Nanobody mutations against a Spirosoma response regulator

The nanobody covers a largely hydrophobic helix face on its target, a response regulator from Spirosoma, along with a neighboring strand and part of another helix. Framework residues share the first helix with the CDR loops, and CDR3 reaches across to the second.

Target sequence: MTASVTTPSTRSDRTFPILIIEDNPEHQVVMSYGLGQRFPQARPVFVQTTSEAVEYMQASSKNEAQAVRLILLDIYLPQPEIGWHLLTVLRHTYPRLPVIAISAYQTIEDVQRAYDLGVHSFIAKPLTTEQWINYFELLRVYWLETVTLPSDNRY

Starting nanobody: DVQLVESGGGLVQPGGSLRLSCAASGRTFSIKATGWFRQAPGKAREFVVAIKRQRKTDDAVSLEGRFTISRDNAKNTVYLQINSLRPEDTAVYYCASLPGGGPFGEKSSELQLYWGQGTLVTVSS

The two are predicted to dock like this:
């Protein structure tokens, strides 16, 4: 089984750029694997820092082929204060771009805070390879095959 | 592109050790991280461990006491040392490299993992 699939001509065949903000290389490898297994249309871009994320969002808004459709944000980068600040910036600057917050720690306060800041959803960070694979299948079905996003060309 | 070749598999007795190698060639400067996966007969492929590429130095990362991952930047090779082998470790071991020409590398952002062909580790029961 290859990590890539042929570029198809239908809606389910189009590419889907996802910005993934994750500072741990072990998690990035597993995420890339899971995407390849269940969400091969995804075009993941992994960034490790807030400055990389901000710079990428600024650059990608100028290139329709790289325009981000969904953000996965790990709150712990590695400190949660960093993730909370970045979430605030992203939600203020790109209010129509969905952000999914991912966290290894799920206090009721953190969940409430994420939704107050306008995340699409807040999820527990998967712990196993199989959990990541299953999660990316859910993301494919929902984000690629089910929802209509505000604009494919702009944020 | 990046090509990966695993080596070092073989038949070993329980309690033995093996060192697996993952030699990378091609555009190796674009690799962000390299990991090991394994697939036992009849089972799903599972992640074992990964190591981040460092711009200046080799790193060695010890995992769980039995598995140690390390890197030799000069040889573009990642190693997996497996000690105290058990029959449950029998699997095909694959290395995989995550491309990462930075967030602005358009071609690397389109790529998924690069895979080797695998090396078989058999631990006699």

All structures and outcomes here are computed, not measured. Numbering runs sequentially along each chain and follows no antibody scheme. Residues belong to the binder unless marked as the target's, and each mutant is made from, and compared with, the best design so far.

1. How does Lys32Phe/Leu98Ile affect binding? Prediction: negligibly, most likely. In CDR1, Lys32 hydrogen-bonds to target Gln28 and the backbone of target Phe46, whereas phenylalanine packs against target Gln28 and Gln48. In CDR3, isoleucine keeps target Gln28 and trades Phe46 for Val29. New packing may offset the lost bonds. The starting design stays.

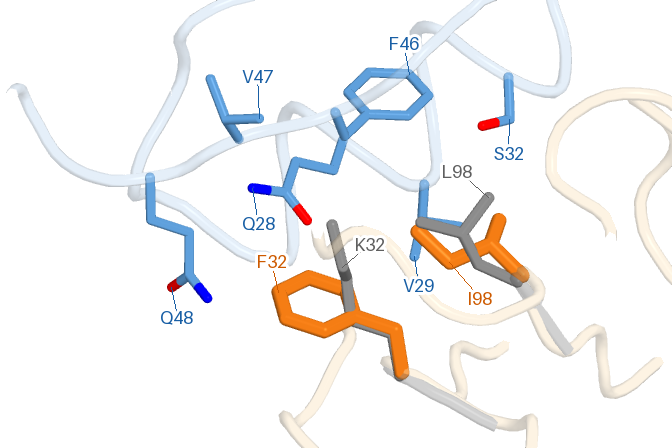
Lys32Phe/Leu98Ile near target Gln28, Val29, Phe46 and Gln48, with old side chains gray, new ones orange and target residues blue. Dashes in these pictures mark polar contacts in a single prediction; the text counts only contacts that most of the models share.

2. What is the verdict on Phe104Val/Leu113Glu? Prediction: unfavorable, with far weaker binding. In CDR3, Phe104 lies against target Glu55, Tyr56 and Ala59, and Leu113 against target Ser32 and Tyr33. The mutant cannot be placed reliably. Shrinking one hydrophobic contact and charging the other could both hurt.

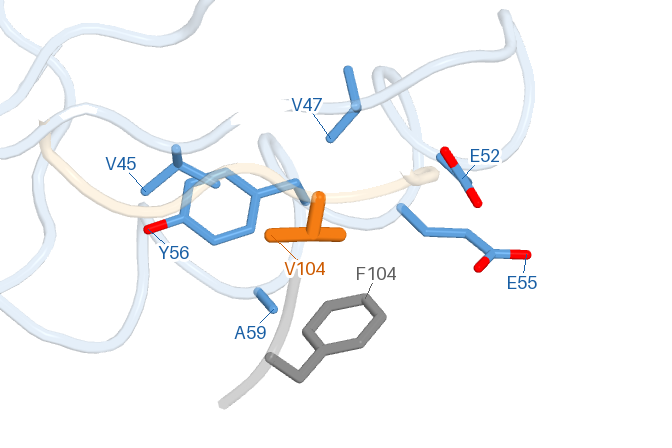
Phe104Val, overlaid on the earlier pose, near target Glu55, Tyr56 and Ala59.

3. Does Lys52Asn/Gln112Glu bind more poorly than the best design so far? Prediction: yes, far more poorly. Lys52 in CDR2 rests on target Pro25, and Gln112 in CDR3 hydrogen-bonds to the backbone of target Pro40. No dependable pose emerges. Asparagine has less reach and glutamate cannot donate a hydrogen bond, but their effects are not separated.

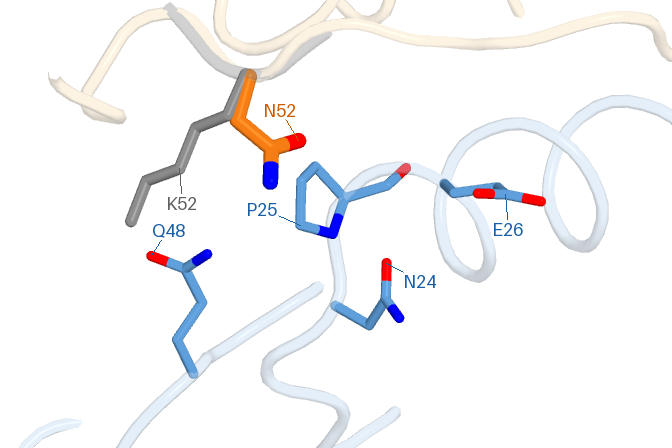
Lys52Asn, overlaid on the earlier pose, near target Pro25 and Glu26.

4. Would Leu113His leave binding unaffected? Prediction: no, binding would drop. Histidine keeps leucine's contacts with target Ser32 and Tyr33, touches target Val29, and hydrogen-bonds to that valine's backbone and to the serine. Those bonds may not repay the cost of burying a polar ring on this helix.

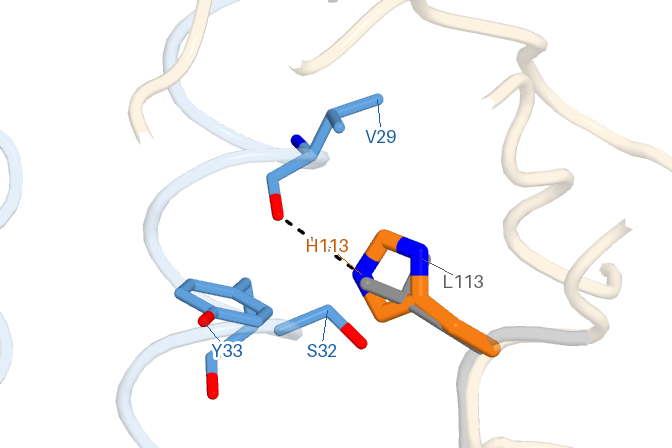
Leu113His beside target Val29, Ser32 and Tyr33.

5. What impact does Glu110Tyr have on binding? Prediction: a positive one, most likely. This CDR3 position swaps a salt bridge with target Arg43 for packing against the same residue. An aromatic ring can lie along an arginine, which may be worth more than an exposed charge pair. Tyr110 is carried forward.

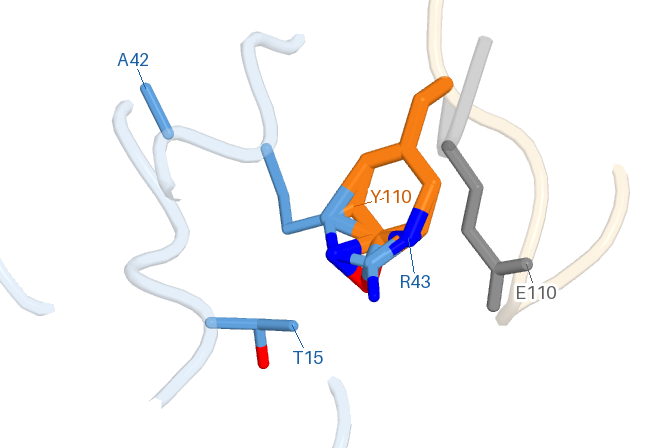
Glu110Tyr beside target Arg43.

6. What is the verdict on Leu98Arg? Prediction: unfavorable, with weaker binding. Leucine now packs against target Gln28 and Val29. Arginine adds a hydrogen bond to the glutamine but loses the valine. Since isoleucine was tolerated in a double mutant, the site probably prefers a compact hydrophobic side chain.

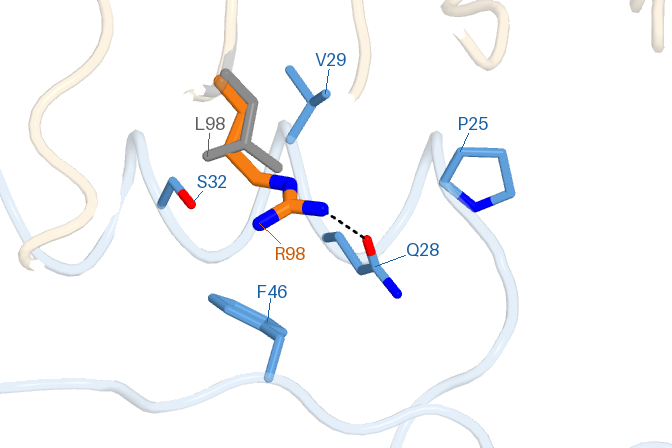
Leu98Arg near target Gln28 and Val29.

7. Does Lys56Arg bind more poorly than the best design so far? Prediction: no, binding is comparable. Neither side chain at this CDR2 position makes lasting contact with the target, and the charge is unchanged. Lysine stays.

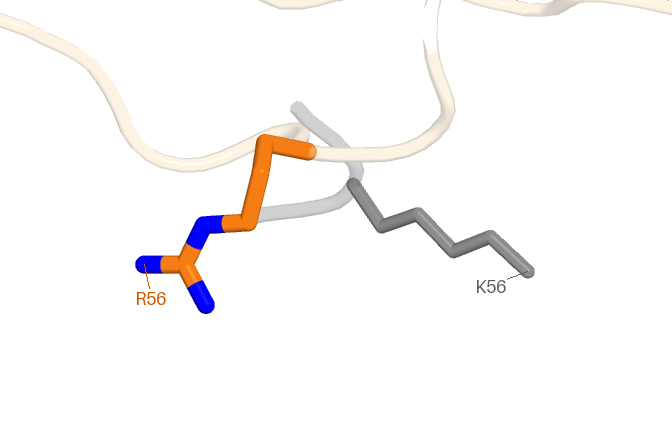
Lys56Arg, with no target residue close enough to draw.

8. Would Ala50Leu/Arg55Lys leave binding unaffected? Prediction: no, it would fall. In CDR2, leucine adds target Pro25 to alanine's contacts with target Glu26 and Val29, while lysine loses arginine's faint touch on that glutamate. The binder shifts, and Leu98 leaves target Gln28. Crowding at position 50 is plausible, though neither mutation is tested alone.

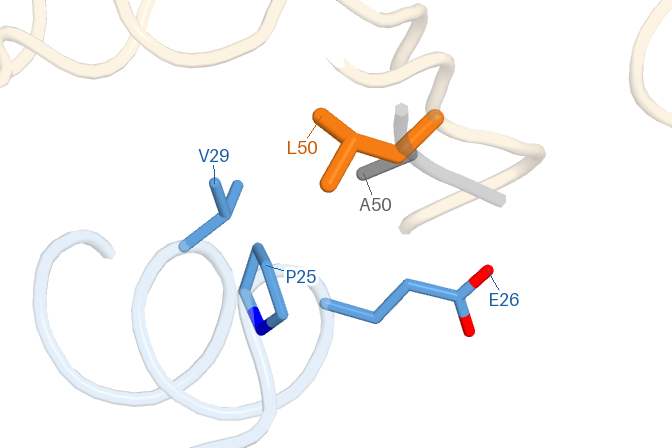
Ala50Leu near target Pro25, Glu26 and Val29.

9. How does Gly100Arg/Leu111Asp affect binding? Prediction: positively, most likely. In CDR3, position 100 has no lasting target contact before or after. Leu111 only grazes target Ser32 and Pro44, but Asp111 makes a backbone-to-backbone hydrogen bond with target Pro44, bonds to the backbone of target Phe46, and packs against target Val45 and Phe46. The pose shifts, bringing Phe104 to target Gln66 and Tyr110 to target Pro44. Gripping the strand may explain the gain, though Arg100 could contribute indirectly. Both are kept.

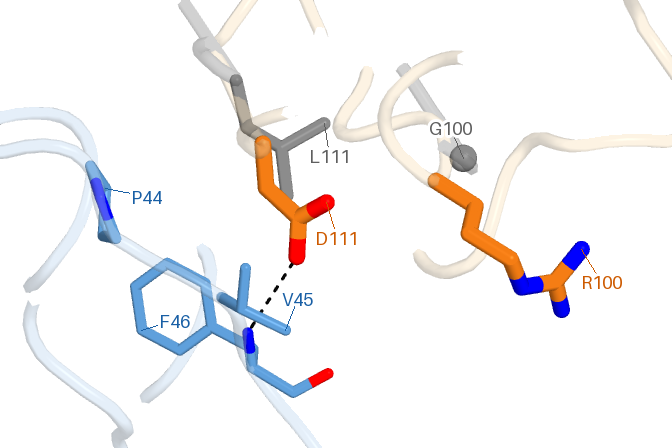
Gly100Arg/Leu111Asp, with target Pro44, Val45 and Phe46.

10. What is the verdict on Asp58Gly/Ser109Tyr? Prediction: favorable, with stronger binding. Position 58 in CDR2 has no lasting contact either way. In CDR3, serine's hydrogen bond to target Gln66 gives way to a ring packed against target Arg43, Val45 and Gln66. Lys32 gains a bond to target Gln28 and Lys52 engages target Glu26, while Phe47 and Leu98 lose some packing. The ring's wider coverage may help, but the credit belongs to the pair, and both are kept.

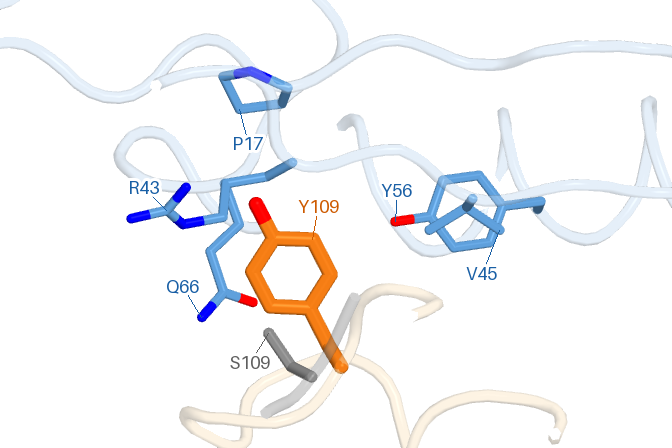
Ser109Tyr among target Arg43, Val45 and Gln66.

11. Does Lys56Arg/Ser108Leu bind more poorly than the best design so far? Prediction: yes, it does. Position 56 remains off the target, and leucine in CDR3 just brushes target Gln66, where serine had no lasting contact. Phe104 loses target Ala59 and Asn63, and Gly105 loses its backbone bond to target Gln66. Lys56Arg was neutral earlier, so leucine may be disturbing the loop.

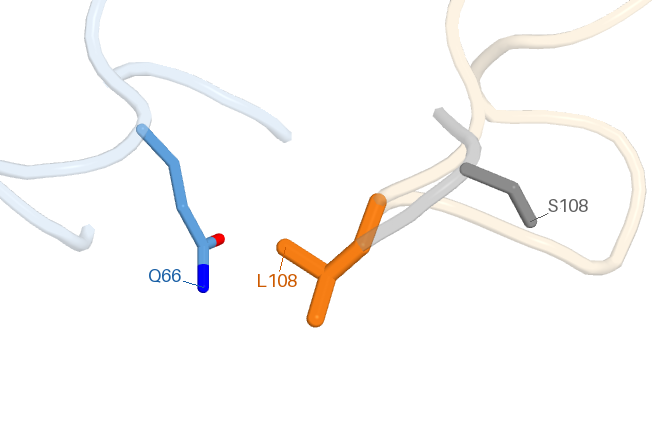
Ser108Leu near target Gln66, with the old binder overlaid on the new pose.

12. Would Phe104Tyr/Leu113Arg leave binding unaffected? Prediction: no, it would drop sharply. Phe104 sits among target Tyr56, Ala59, Ser60, Asn63 and Gln66, and Leu113 covers target Val29, Ser32 and Tyr33. The mutant has no trustworthy pose. Either an added hydroxyl or a bulky charge could spoil this packing.

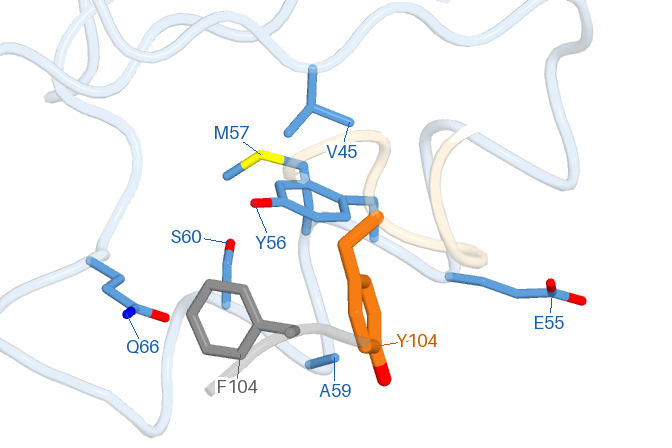
Phe104Tyr, overlaid on the earlier pose, near target Tyr56, Ala59, Ser60 and Gln66.

13. What impact does Ala33Val/Arg55Gly have on binding? Prediction: a negligible one, most likely. Valine in CDR1 adds target Val29 to alanine's contact with target Pro25, while glycine gives up Arg55's salt bridge with target Glu26. Phe47 and Leu98 gain packing as Lys32 and Lys52 lose hydrogen bonds. The changes may cancel, and neither mutation is kept.

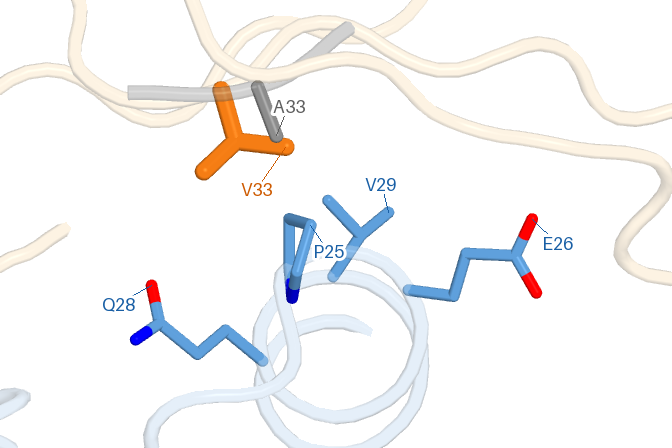
Ala33Val near target Pro25 and Val29.

14. What is the verdict on Lys52Asn/Gln112Glu in the present background? Prediction: unfavorable, with weaker binding. Asparagine keeps target Pro25 but loses lysine's packing and backbone hydrogen bond with target Glu26. Either residue at 112 only skims target Ser32. The visible loss is at 52, although the added negative charge may also matter.

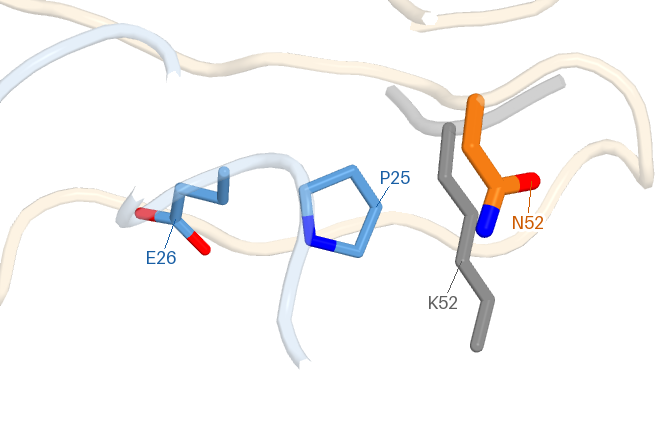
Lys52Asn beside target Pro25 and Glu26.

15. Does Phe29Ser/Gln54Gly bind more poorly than the best design so far? Prediction: yes. Position 29 in CDR1 has no lasting target contact, and glycine in CDR2 removes only light touches on target Pro25 and Gln48. Farther away, Phe104 loses target Asn63 and Tyr109 loses target Arg43. The mutated residues' own contacts explain little.

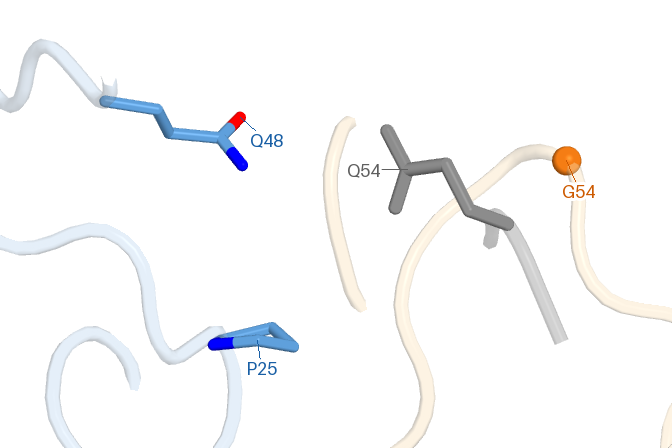
Gln54Gly near target Pro25 and Gln48.

16. Would Tyr109Val/Asp111Ser leave binding unaffected? Prediction: no, it would fall steeply. Valine keeps target Val45 but loses target Arg43 and Gln66, and serine loses both of aspartate's hydrogen bonds to the target strand. Phe104 also leaves target Tyr56, Ser60 and Asn63. The shorter side chains probably loosen CDR3 as a whole.

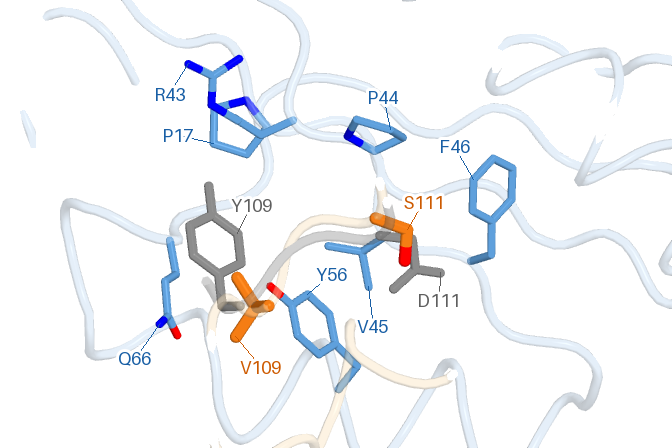
Tyr109Val/Asp111Ser near target Arg43, Pro44, Val45, Phe46 and Gln66.

17. How does Ala33Val alone affect binding? Prediction: negatively, most likely. Valine again reaches target Val29 as well as Pro25. Other packing appears, but Lys52 loses target Glu26 and Phe104 loses target Ala59. The extra bulk may nudge the binder, though the contacts do not show why it was tolerated alongside Arg55Gly.

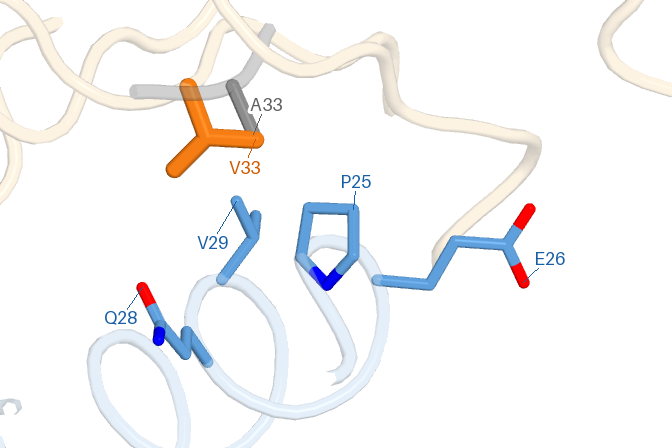
Ala33Val near target Pro25, Glu26 and Val29.

18. What is the verdict on Tyr110Val/Leu113Phe? Prediction: unfavorable, with far weaker binding. Valine abandons target Arg43 and Pro44 for faint contacts with target Ser32, Leu35 and Gly36. Phenylalanine touches the same residues as leucine. The binder shifts, Lys32 loses its bond to target Phe46, and Phe104 leaves target Tyr56 and Ser60. Losing one ring, accommodating another, or both could be responsible.

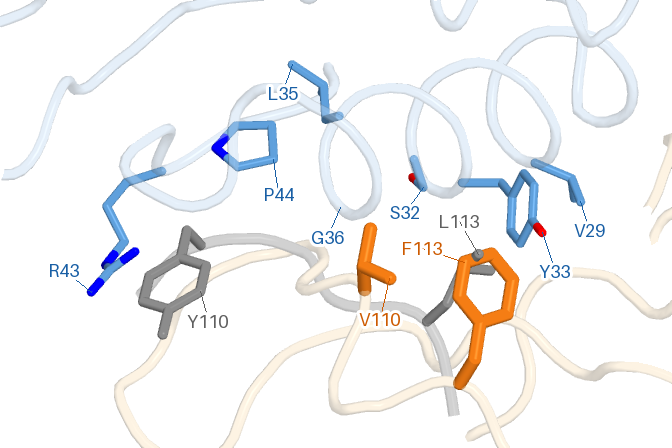
Tyr110Val/Leu113Phe near target Val29, Ser32, Tyr33, Arg43 and Pro44.

The best design overall is mutant 10, carrying Asp58Gly/Gly100Arg/Ser109Tyr/Glu110Tyr/Leu111Asp. It has a confidently modelled interface and is predicted to bind far better than the starting nanobody.

Final sequence: DVQLVESGGGLVQPGGSLRLSCAASGRTFSIKATGWFRQAPGKAREFVVAIKRQRKTGDAVSLEGRFTISRDNAKNTVYLQINSLRPEDTAVYYCASLPRGGPFGEKSYYDQLYWGQGTLVTVSS

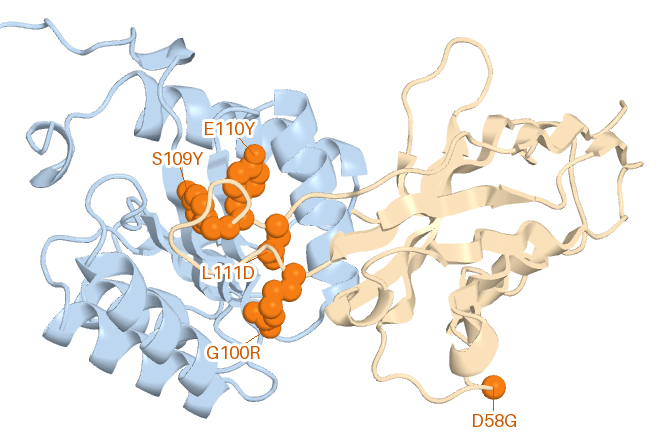
The final complex, with the target pale blue, the binder pale orange and side chains that differ from the start as orange spheres.

What does this target want from a binder? Along its strand, the predictions favor tyrosines at binder positions 109 and 110 against target Arg43, and aspartate at 111 bonding to the backbone of target Pro44 and Phe46. Of these, only Tyr110 was tested alone. They also favor keeping Phe104 against the helix bearing target Tyr56.

Around target Val29 and Tyr33, they favor aliphatic side chains at 98 and 113, alongside framework Phe37, Arg45, Phe47 and Trp115, which were never varied. Near target Pro25 and Glu26, they favor small residues at 33 and 50 and lysine at 52.

The changes to avoid, on these predictions, are polar or charged residues at 98 and 113, shorter side chains across 109 to 111, and probably bulk at 108. An added hydrogen bond or contact does not by itself improve predicted binding, especially when packing is lost elsewhere.